Researcher: The target is a DNA topology modulation protein from Bacillota, possibly just one domain of it: MKKILLIGSGGAGKSTLARRLGGILGIQVHHLDALYWKQGWVETPREEFIKQIQPIMEQESWIVDGNYFATMEMRMAAADTIIFLALPRLHCTYRVIKRRIQHHKKIRPDMGAGCKEKLDWDFIKWVWNYPRDQRPHILERLKELEGKKNIIILHSAPEVKQFLSRLQKAEVHLD

The starting design is a 65-residue minibinder: QSEKEDDEALEMFVKIVVGEFNPDFDSPEVRKKYLEKLREFLKKYGDSLEPRDKEALERFIKFLD

The two are predicted to dock like this:
Amino acid sequence: MKKILLIGSGGAGKSTLARRLGGILGIQVHHLDALYWKQGWVETPREEFIKQIQPIMEQESWIVDGNYFATMEMRMAAADTIIFLALPRLHCTYRVIKRRIQHHKKIRPDMGAGCKEKLDWDFIKWVWNYPRDQRPHILERLKELEGKKNIIILHSAPEVKQFLSRLQKAEVHLD
Amino acid sequence: QSEKEDDEALEMFVKIVVGEFNPDFDSPEVRKKYLEKLREFLKKYGDSLEPRDKEALERFIKFLD
Repeated sequence: MKKILLIGSGGAGKSTLARRLGGILGIQVHHLDALYWKQGWVETPREEFIKQIQPIMEQESWIVDGNYFATMEMRMAAADTIIFLALPRLHCTYRVIKRRIQHHKKIRPDMGAGCKEKLDWDFIKWVWNYPRDQRPHILERLKELEGKKNIIILHSAPEVKQFLSRLQKAEVHLD
Repeated sequence: QSEKEDDEALEMFVKIVVGEFNPDFDSPEVRKKYLEKLREFLKKYGDSLEPRDKEALERFIKFLD
């Protein structure tokens, strides 16, 4: 595993897994979702986004986290390994709500009650509906890539922990 | 699974999470209230949850009980 793409819903834990993999494997991590949504609601133009990610894809090794978006096929083609965090909708939705409430309290004590109403209902709804709207298409695409790419699908926090434990043991033996 | 049912389930789930955010589970009264809400959600929407979601919710309910 040298060129790793992580995909999954908001709240699935992609960024945390990416950082842990980077530490275990000694591979640089790039969190591309932040670059794509640079103003949150305003998409980066496709050509500008490609210009930012293409130098990364040309490197010998990389870890990229990012969802299924317009450039997903480009990223899947460049990867040798695709890790899909297919965590349950309740898990992902709870984590998104929890994070936004904690972030709201921490950043905007002076903004007042109106800031609570900005939990970004559209984003929460997108996370809730990810298993309906996004996952079936992703799973179908990953099935087509079986035998061509190293496909890893993780369905739970215990599976993520077991995966990392096995990987860490393998790295110790290689050293 | 209809969009209307998904929206209703989400609204109920959000009300539980937001209404009881950071509950004091050491308080038996708070824990009991939270359990009642989670059990009601499971009863109403449990059969429309994916198996892994349902199992995770059932384990959490057991942990709180």

How does it sit?

Modeller: Nothing here is measured in a lab; the structures are predicted and every effect is judged by calculation. Binder helix 1 lays L10, F13, V14, V17 and F21 across a hydrophobic target surface that includes Y94, I97, I101, W121 and W128. Binder D6 forms salt bridges with target R89 and R132, D7 with K125, and E50 with R135. Binder F41, L49 and L57 gather around target L90, while D53 hydrogen-bonds to the backbone of R89 and L90.

Researcher: What does the binder mutant D7→W/F41→V/E50→Y/D53→L do?

Modeller: The modelled interaction gets much weaker, and no reliable pose emerges. The mutations remove the acids serving target K125, R135 and the R89–L90 backbone, and shrink a side chain touching L90. Any of these could matter.

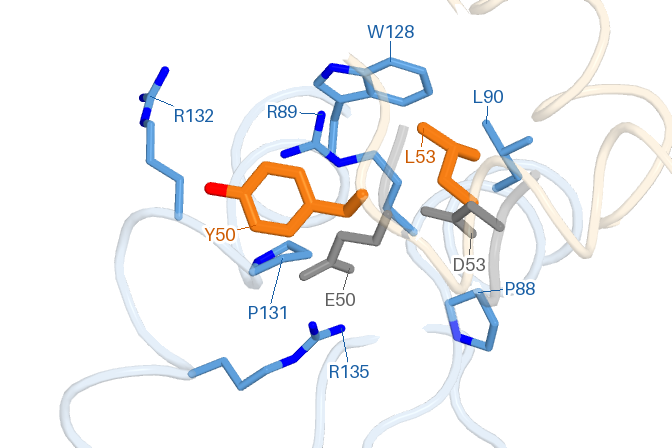
E50→Y and D53→L laid onto the earlier pose near target R89, L90 and R135, with old side chains gray, new ones orange and target residues blue. Throughout, dashed lines are the polar contacts of just the one model drawn; a bond that most other predictions lack is treated as absent in the text.

Researcher: And F41→H alone?

Modeller: The calculation disfavors it. F41, in helix 2, rests on target L90, whereas the histidine hydrogen-bonds to Y94 and touches I101 in a different pose. A polar ring probably suits the leucine less well.

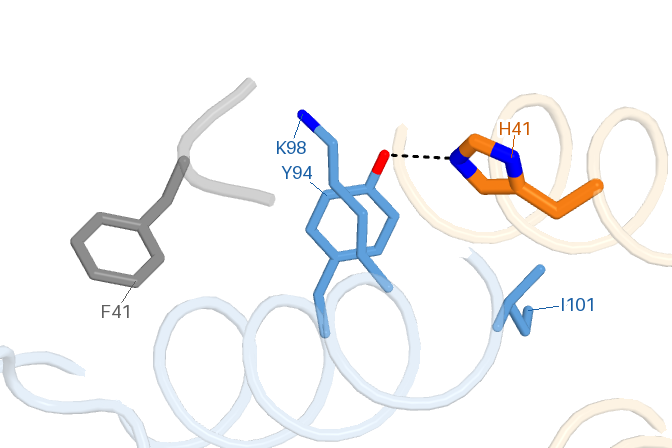
F41→H near target Y94, K98 and I101, with the old binder laid onto the new pose.

Researcher: What about F21→L in helix 1?

Modeller: The modelled interaction gets stronger, and this mutant becomes the incumbent. Leucine keeps the contact with target I101. Elsewhere, binder L10 now reaches I124, V14 reaches I97, and E20 hydrogen-bonds to Y94. The smaller side chain may let the whole helix settle closer.

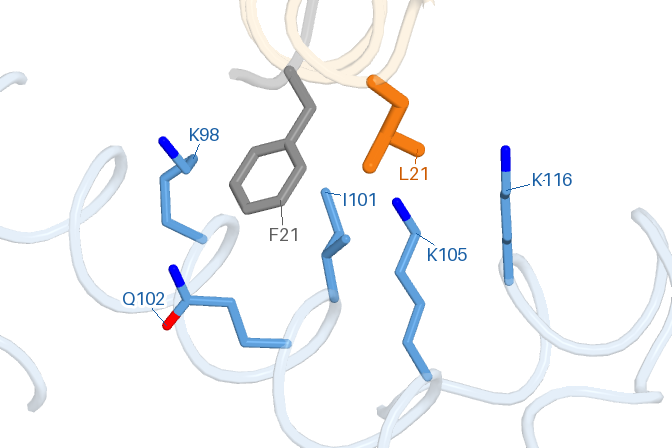
F21→L beside target K98 and I101.

Researcher: How does R52→E in helix 3 compare with that?

Modeller: It comes out level, so the incumbent stays. Arginine lies against target P88 and H155 and pairs with E159; glutamate only grazes the first two. That salt bridge appears dispensable.

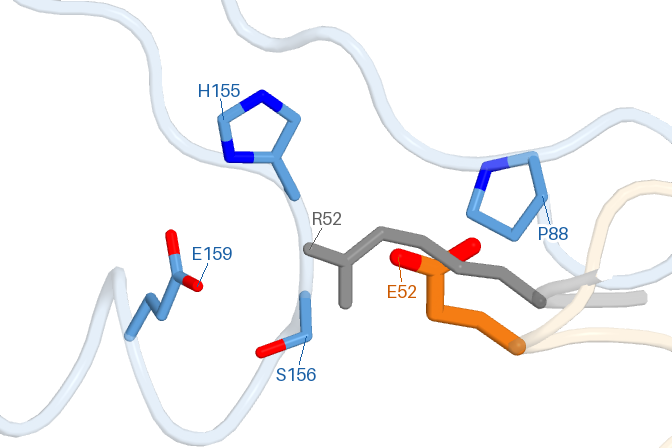
R52→E near target P88, H155 and E159.

Researcher: What happens with F13→I/E20→Y/R52→Q/L57→F?

Modeller: The modelled interaction is essentially unchanged, and the mutant is set aside. Isoleucine keeps target L90 and W128 but gives up F13's contacts with T93, Y94 and I97. Binder Y20 loses Y94, Q52 loses E159, and F57 stays on L90. The pose shifts, bringing binder E11 to target K116 and V14 and K15 to M111, which may offset the losses.

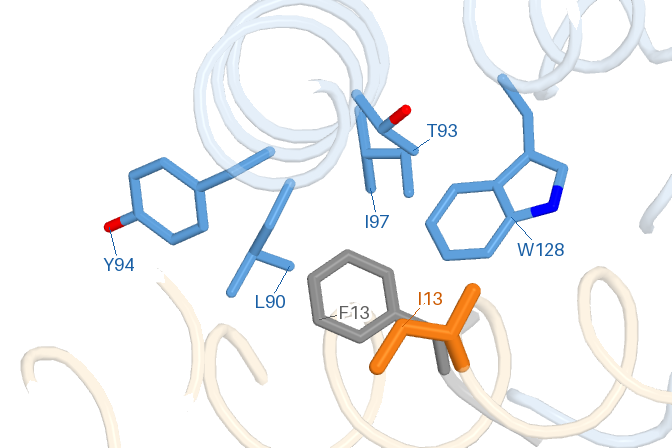
F13→I among target L90, T93, Y94, I97 and W128.

Researcher: And D7→R/L10→F/L38→T/L49→A?

Modeller: This one is disfavored. Binder position 7 loses its salt bridge and puts a positive charge near target K125. F10 retains I124, K125 and W128 but not W121, and A49 no longer reaches L90. Position 38 has no lasting target contact either way. The charge reversal and lost packing are plausible causes, though neither is isolated.

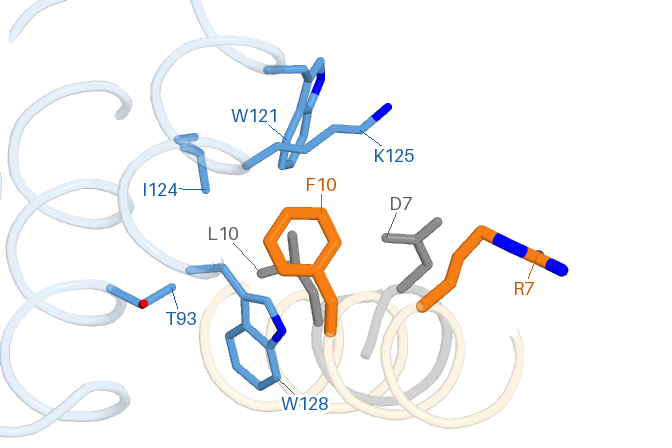
L10→F and D7→R near target W121, I124, K125 and W128.

Researcher: What comes of E3→D/E11→S/E20→D/R52→N?

Modeller: A much weaker modelled interaction. Binder D3 gains a salt bridge with target R132, but S11 mostly lets go of W121, D20 loses Y94, and N52 merely brushes P88. Shortening all four side chains costs several contacts, and no single culprit stands out.

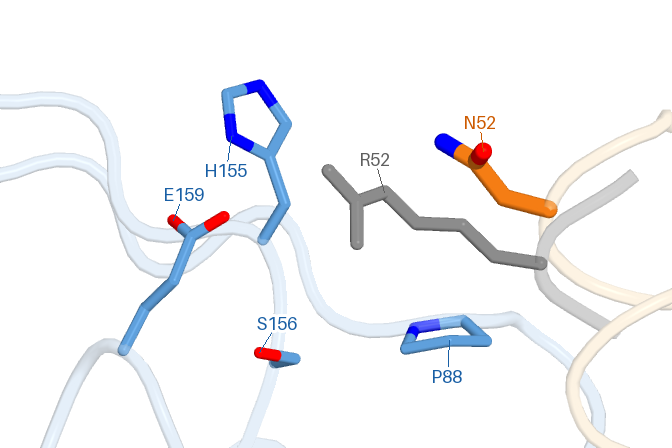
R52→N near target P88, H155 and E159.

Researcher: What does A9→T do in helix 1?

Modeller: The calculation strongly disfavors it. Threonine touches target W128, as alanine does, but binder D6 loses its backbone hydrogen bond with W128, F41 leaves L90, and R52 parts from E159. I infer that the space against the tryptophan is tight, so a branched side chain disturbs the wider fit.

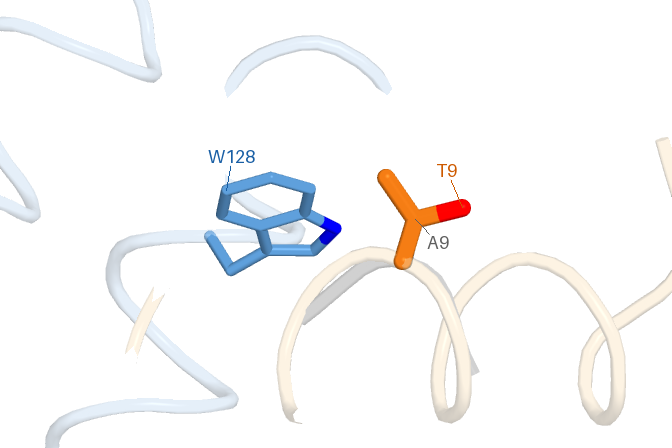
A9→T against target W128.

Researcher: How about L10→V/F13→G/R52→Y/L57→Y?

Modeller: The modelled interaction weakens sharply, leaving no dependable pose. Binder L10 and F13 cover much of the hydrophobic patch, including both sides' shared partner, target W128. Valine offers less surface, while glycine offers no side chain and tends to destabilize helices. That seems a likely cause, though the tyrosines replacing contacts at P88 and L90 may contribute.

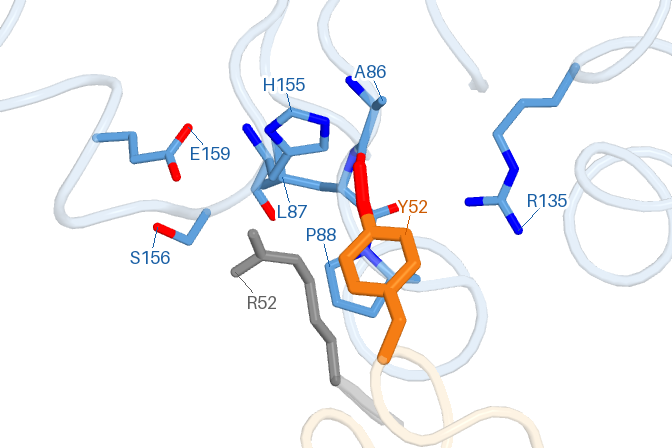
R52→Y near target P88, R135, H155 and E159.

Researcher: And L10→Y/M12→L/R52→E/F60→L?

Modeller: The calculation favors it, making it the new incumbent. Binder Y10 lies on target I124, K125 and W128 without leucine's contact to W121. E52 only skims P88, and positions 12 and 60 make no consistent target contact before or after. Binder E11 also leaves W121, and F13 and V14 leave I97, so the contacts don't explain the gain. R52→E is neutral alone, and the other three mutations are not separated here.

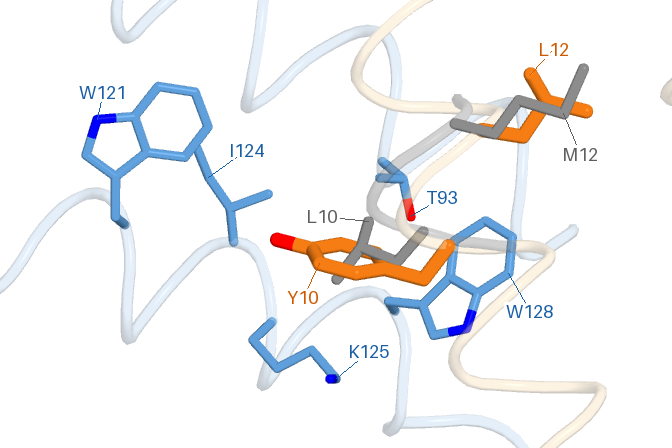
L10→Y and M12→L, with target W121, I124, K125 and W128.

Researcher: From there, what does D6→N/Y10→F/E20→K/E50→W give?

Modeller: The modelled interaction gets far weaker. Binder N6 hydrogen-bonds to target W128 and N129 but lacks the salt bridges to R89 and R132. W50 gives up the R135 salt bridge and the hydrogen bond to the R89 backbone, although E52 now pairs with R135. F10 keeps tyrosine's partners, and K20 still bonds to Y94. Removing two acids from an arginine-rich site is the likeliest explanation.

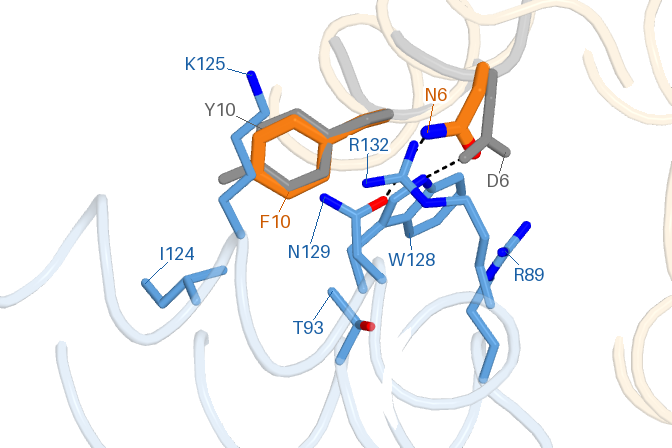
Y10→F and D6→N near target R89, W128, N129 and R132.

Researcher: What about A9→K?

Modeller: It is heavily disfavored. Lysine still touches target W128, and binder V14 regains I97, but D53 loses a hydrogen bond to the backbone of H91. Those changes look small for such a drop; crowding or an added positive charge near the target's arginines could be responsible.

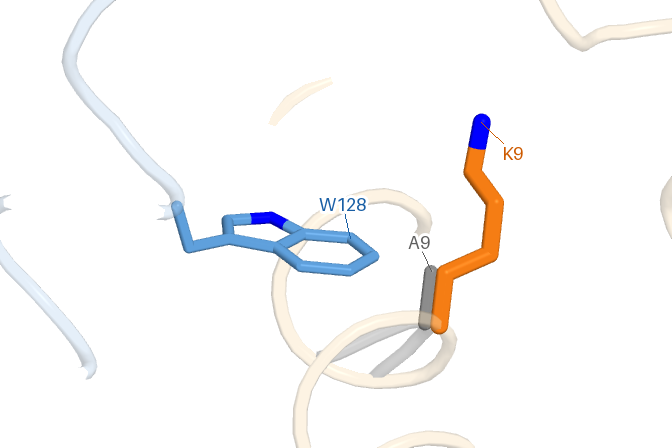
A9→K against target W128.

Researcher: And E20→A?

Modeller: The calculation is indifferent, and the incumbent stands. Glutamate both touches and hydrogen-bonds to target Y94, and alanine does neither, so that contact apparently adds little.

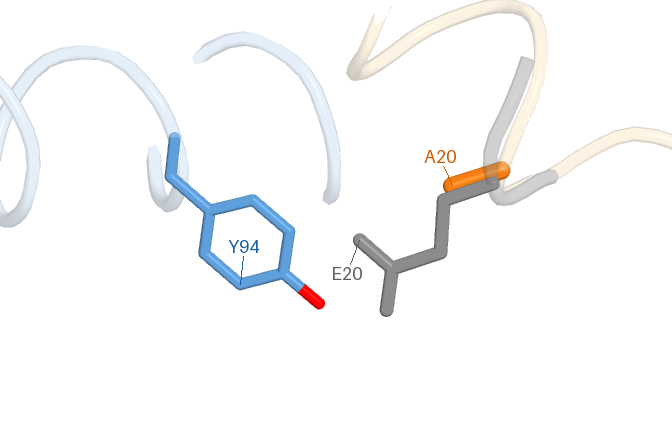
E20→A beside target Y94.

Researcher: How does E3→F/F13→M/V17→A/L49→F fare?

Modeller: The modelled interaction is much weaker, with no trustworthy pose. In the incumbent, binder E3 hardly meets target R132, F13 spans L90, T93, Y94 and W128, V17 touches Y94 and I97, and L49 rests on L90. Losing the ring at 13 while adding one at 49 might spoil the fit around L90, but the effects cannot be separated.

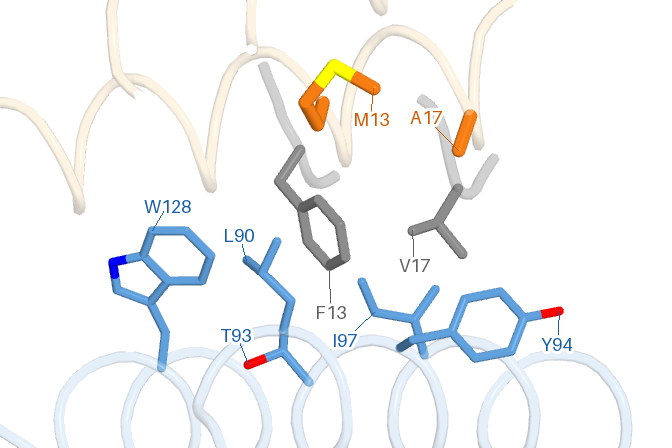
F13→M and V17→A laid onto the earlier pose among target L90, Y94, I97 and W128.

Researcher: What does V30→I do in helix 2?

Modeller: It makes no appreciable difference and is not kept. Neither side chain is in regular contact with the target, and the binder seems to absorb the extra carbon.

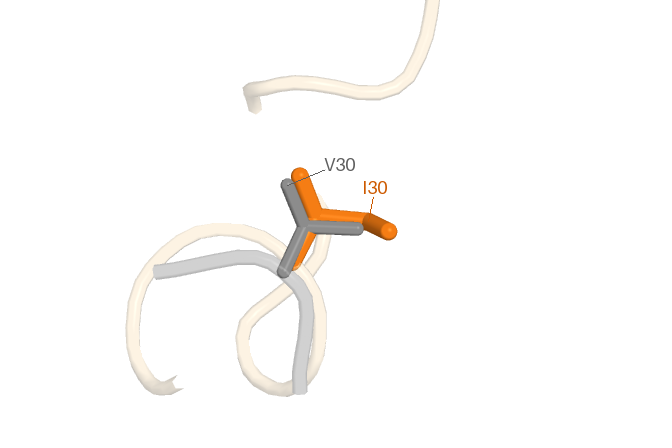
V30→I, with no target residue close enough to be drawn.

Researcher: And E3→P/Y10→F/V17→A/E55→A?

Modeller: The modelled interaction holds steady, so the incumbent remains. Binder F10 keeps target I124, K125 and W128, and A17 still touches Y94 and I97. P3 drops a marginal contact with R132, and position 55 has no stable partner either way. The tyrosine hydroxyl thus seems unnecessary, and Y10→F and V17→A are unlikely to explain the earlier losses on their own.

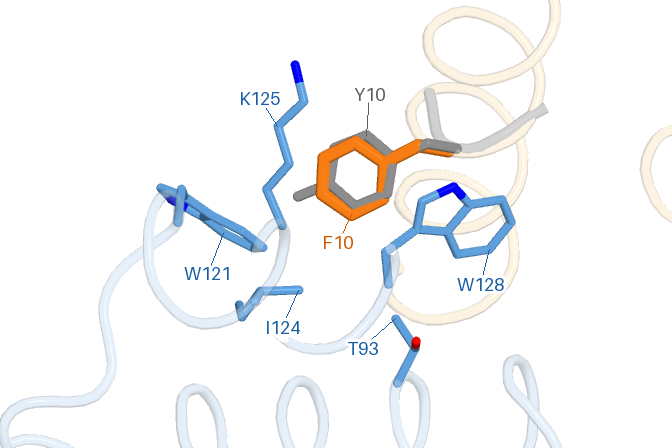
Y10→F beside target I124, K125 and W128.

Researcher: What about E50→R in the loop before helix 3?

Modeller: The calculation strongly disfavors it and finds no convincing pose. Glutamate touches target P88, hydrogen-bonds to the backbone of R89 and pairs with R135. Arginine would bring like charges together, and this single mutation supports the idea that the site needs an acid.

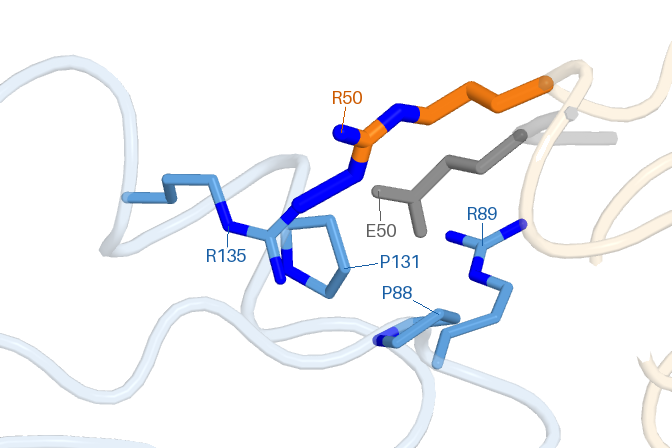
E50→R near target P88, R89 and R135.

Researcher: And A9→N?

Modeller: The modelled interaction gets much weaker, and the pose becomes uncertain. Alanine's methyl group sits against target W128. Threonine, lysine and asparagine are all larger and more polar, and all fare badly, which suggests a snug, nonpolar spot.

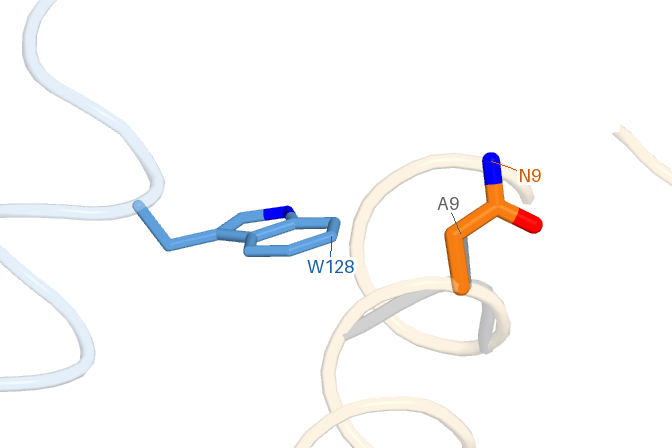
A9→N against target W128.

Researcher: Which design comes out best overall?

Modeller: The one carrying L10→Y/M12→L/F21→L/R52→E/F60→L. Its modelled interaction is much stronger than the starting design's, and its interface is predicted with confidence.

Its sequence is: QSEKEDDEAYELFVKIVVGELNPDFDSPEVRKKYLEKLREFLKKYGDSLEPEDKEALERLIKFLD

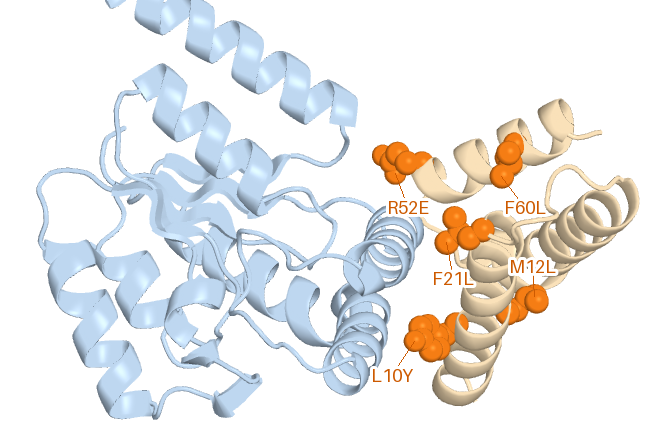
The final complex, with the target pale blue, the binder pale orange and side chains that differ from the start as orange spheres.

Researcher: So what does this target want from a binder?

Modeller: The predictions favor a hydrophobic helix face bordered by acids. On that face, they favor alanine at binder position 9 against target W128, tyrosine or phenylalanine at 10 over I124, K125 and W128, and leucine over phenylalanine at 21 beside I101. Position 13 appears to need hydrophobic bulk between L90 and W128, with phenylalanine in the best design. Binder F41, L49 and L57 complete the nonpolar cover on target L90.

Among the acids, the case is clearest for binder E50 facing target R135. D6 at R89 and R132, D7 at K125, and D53 along the R89–H91 backbone also look worth keeping, though they change only alongside other mutations. Binder positions 20, 30 and 52 tolerate the single substitutions tried. The predictions argue against larger polar residues at 9, histidine at 41, and positive charge aimed at the target's basic side chains.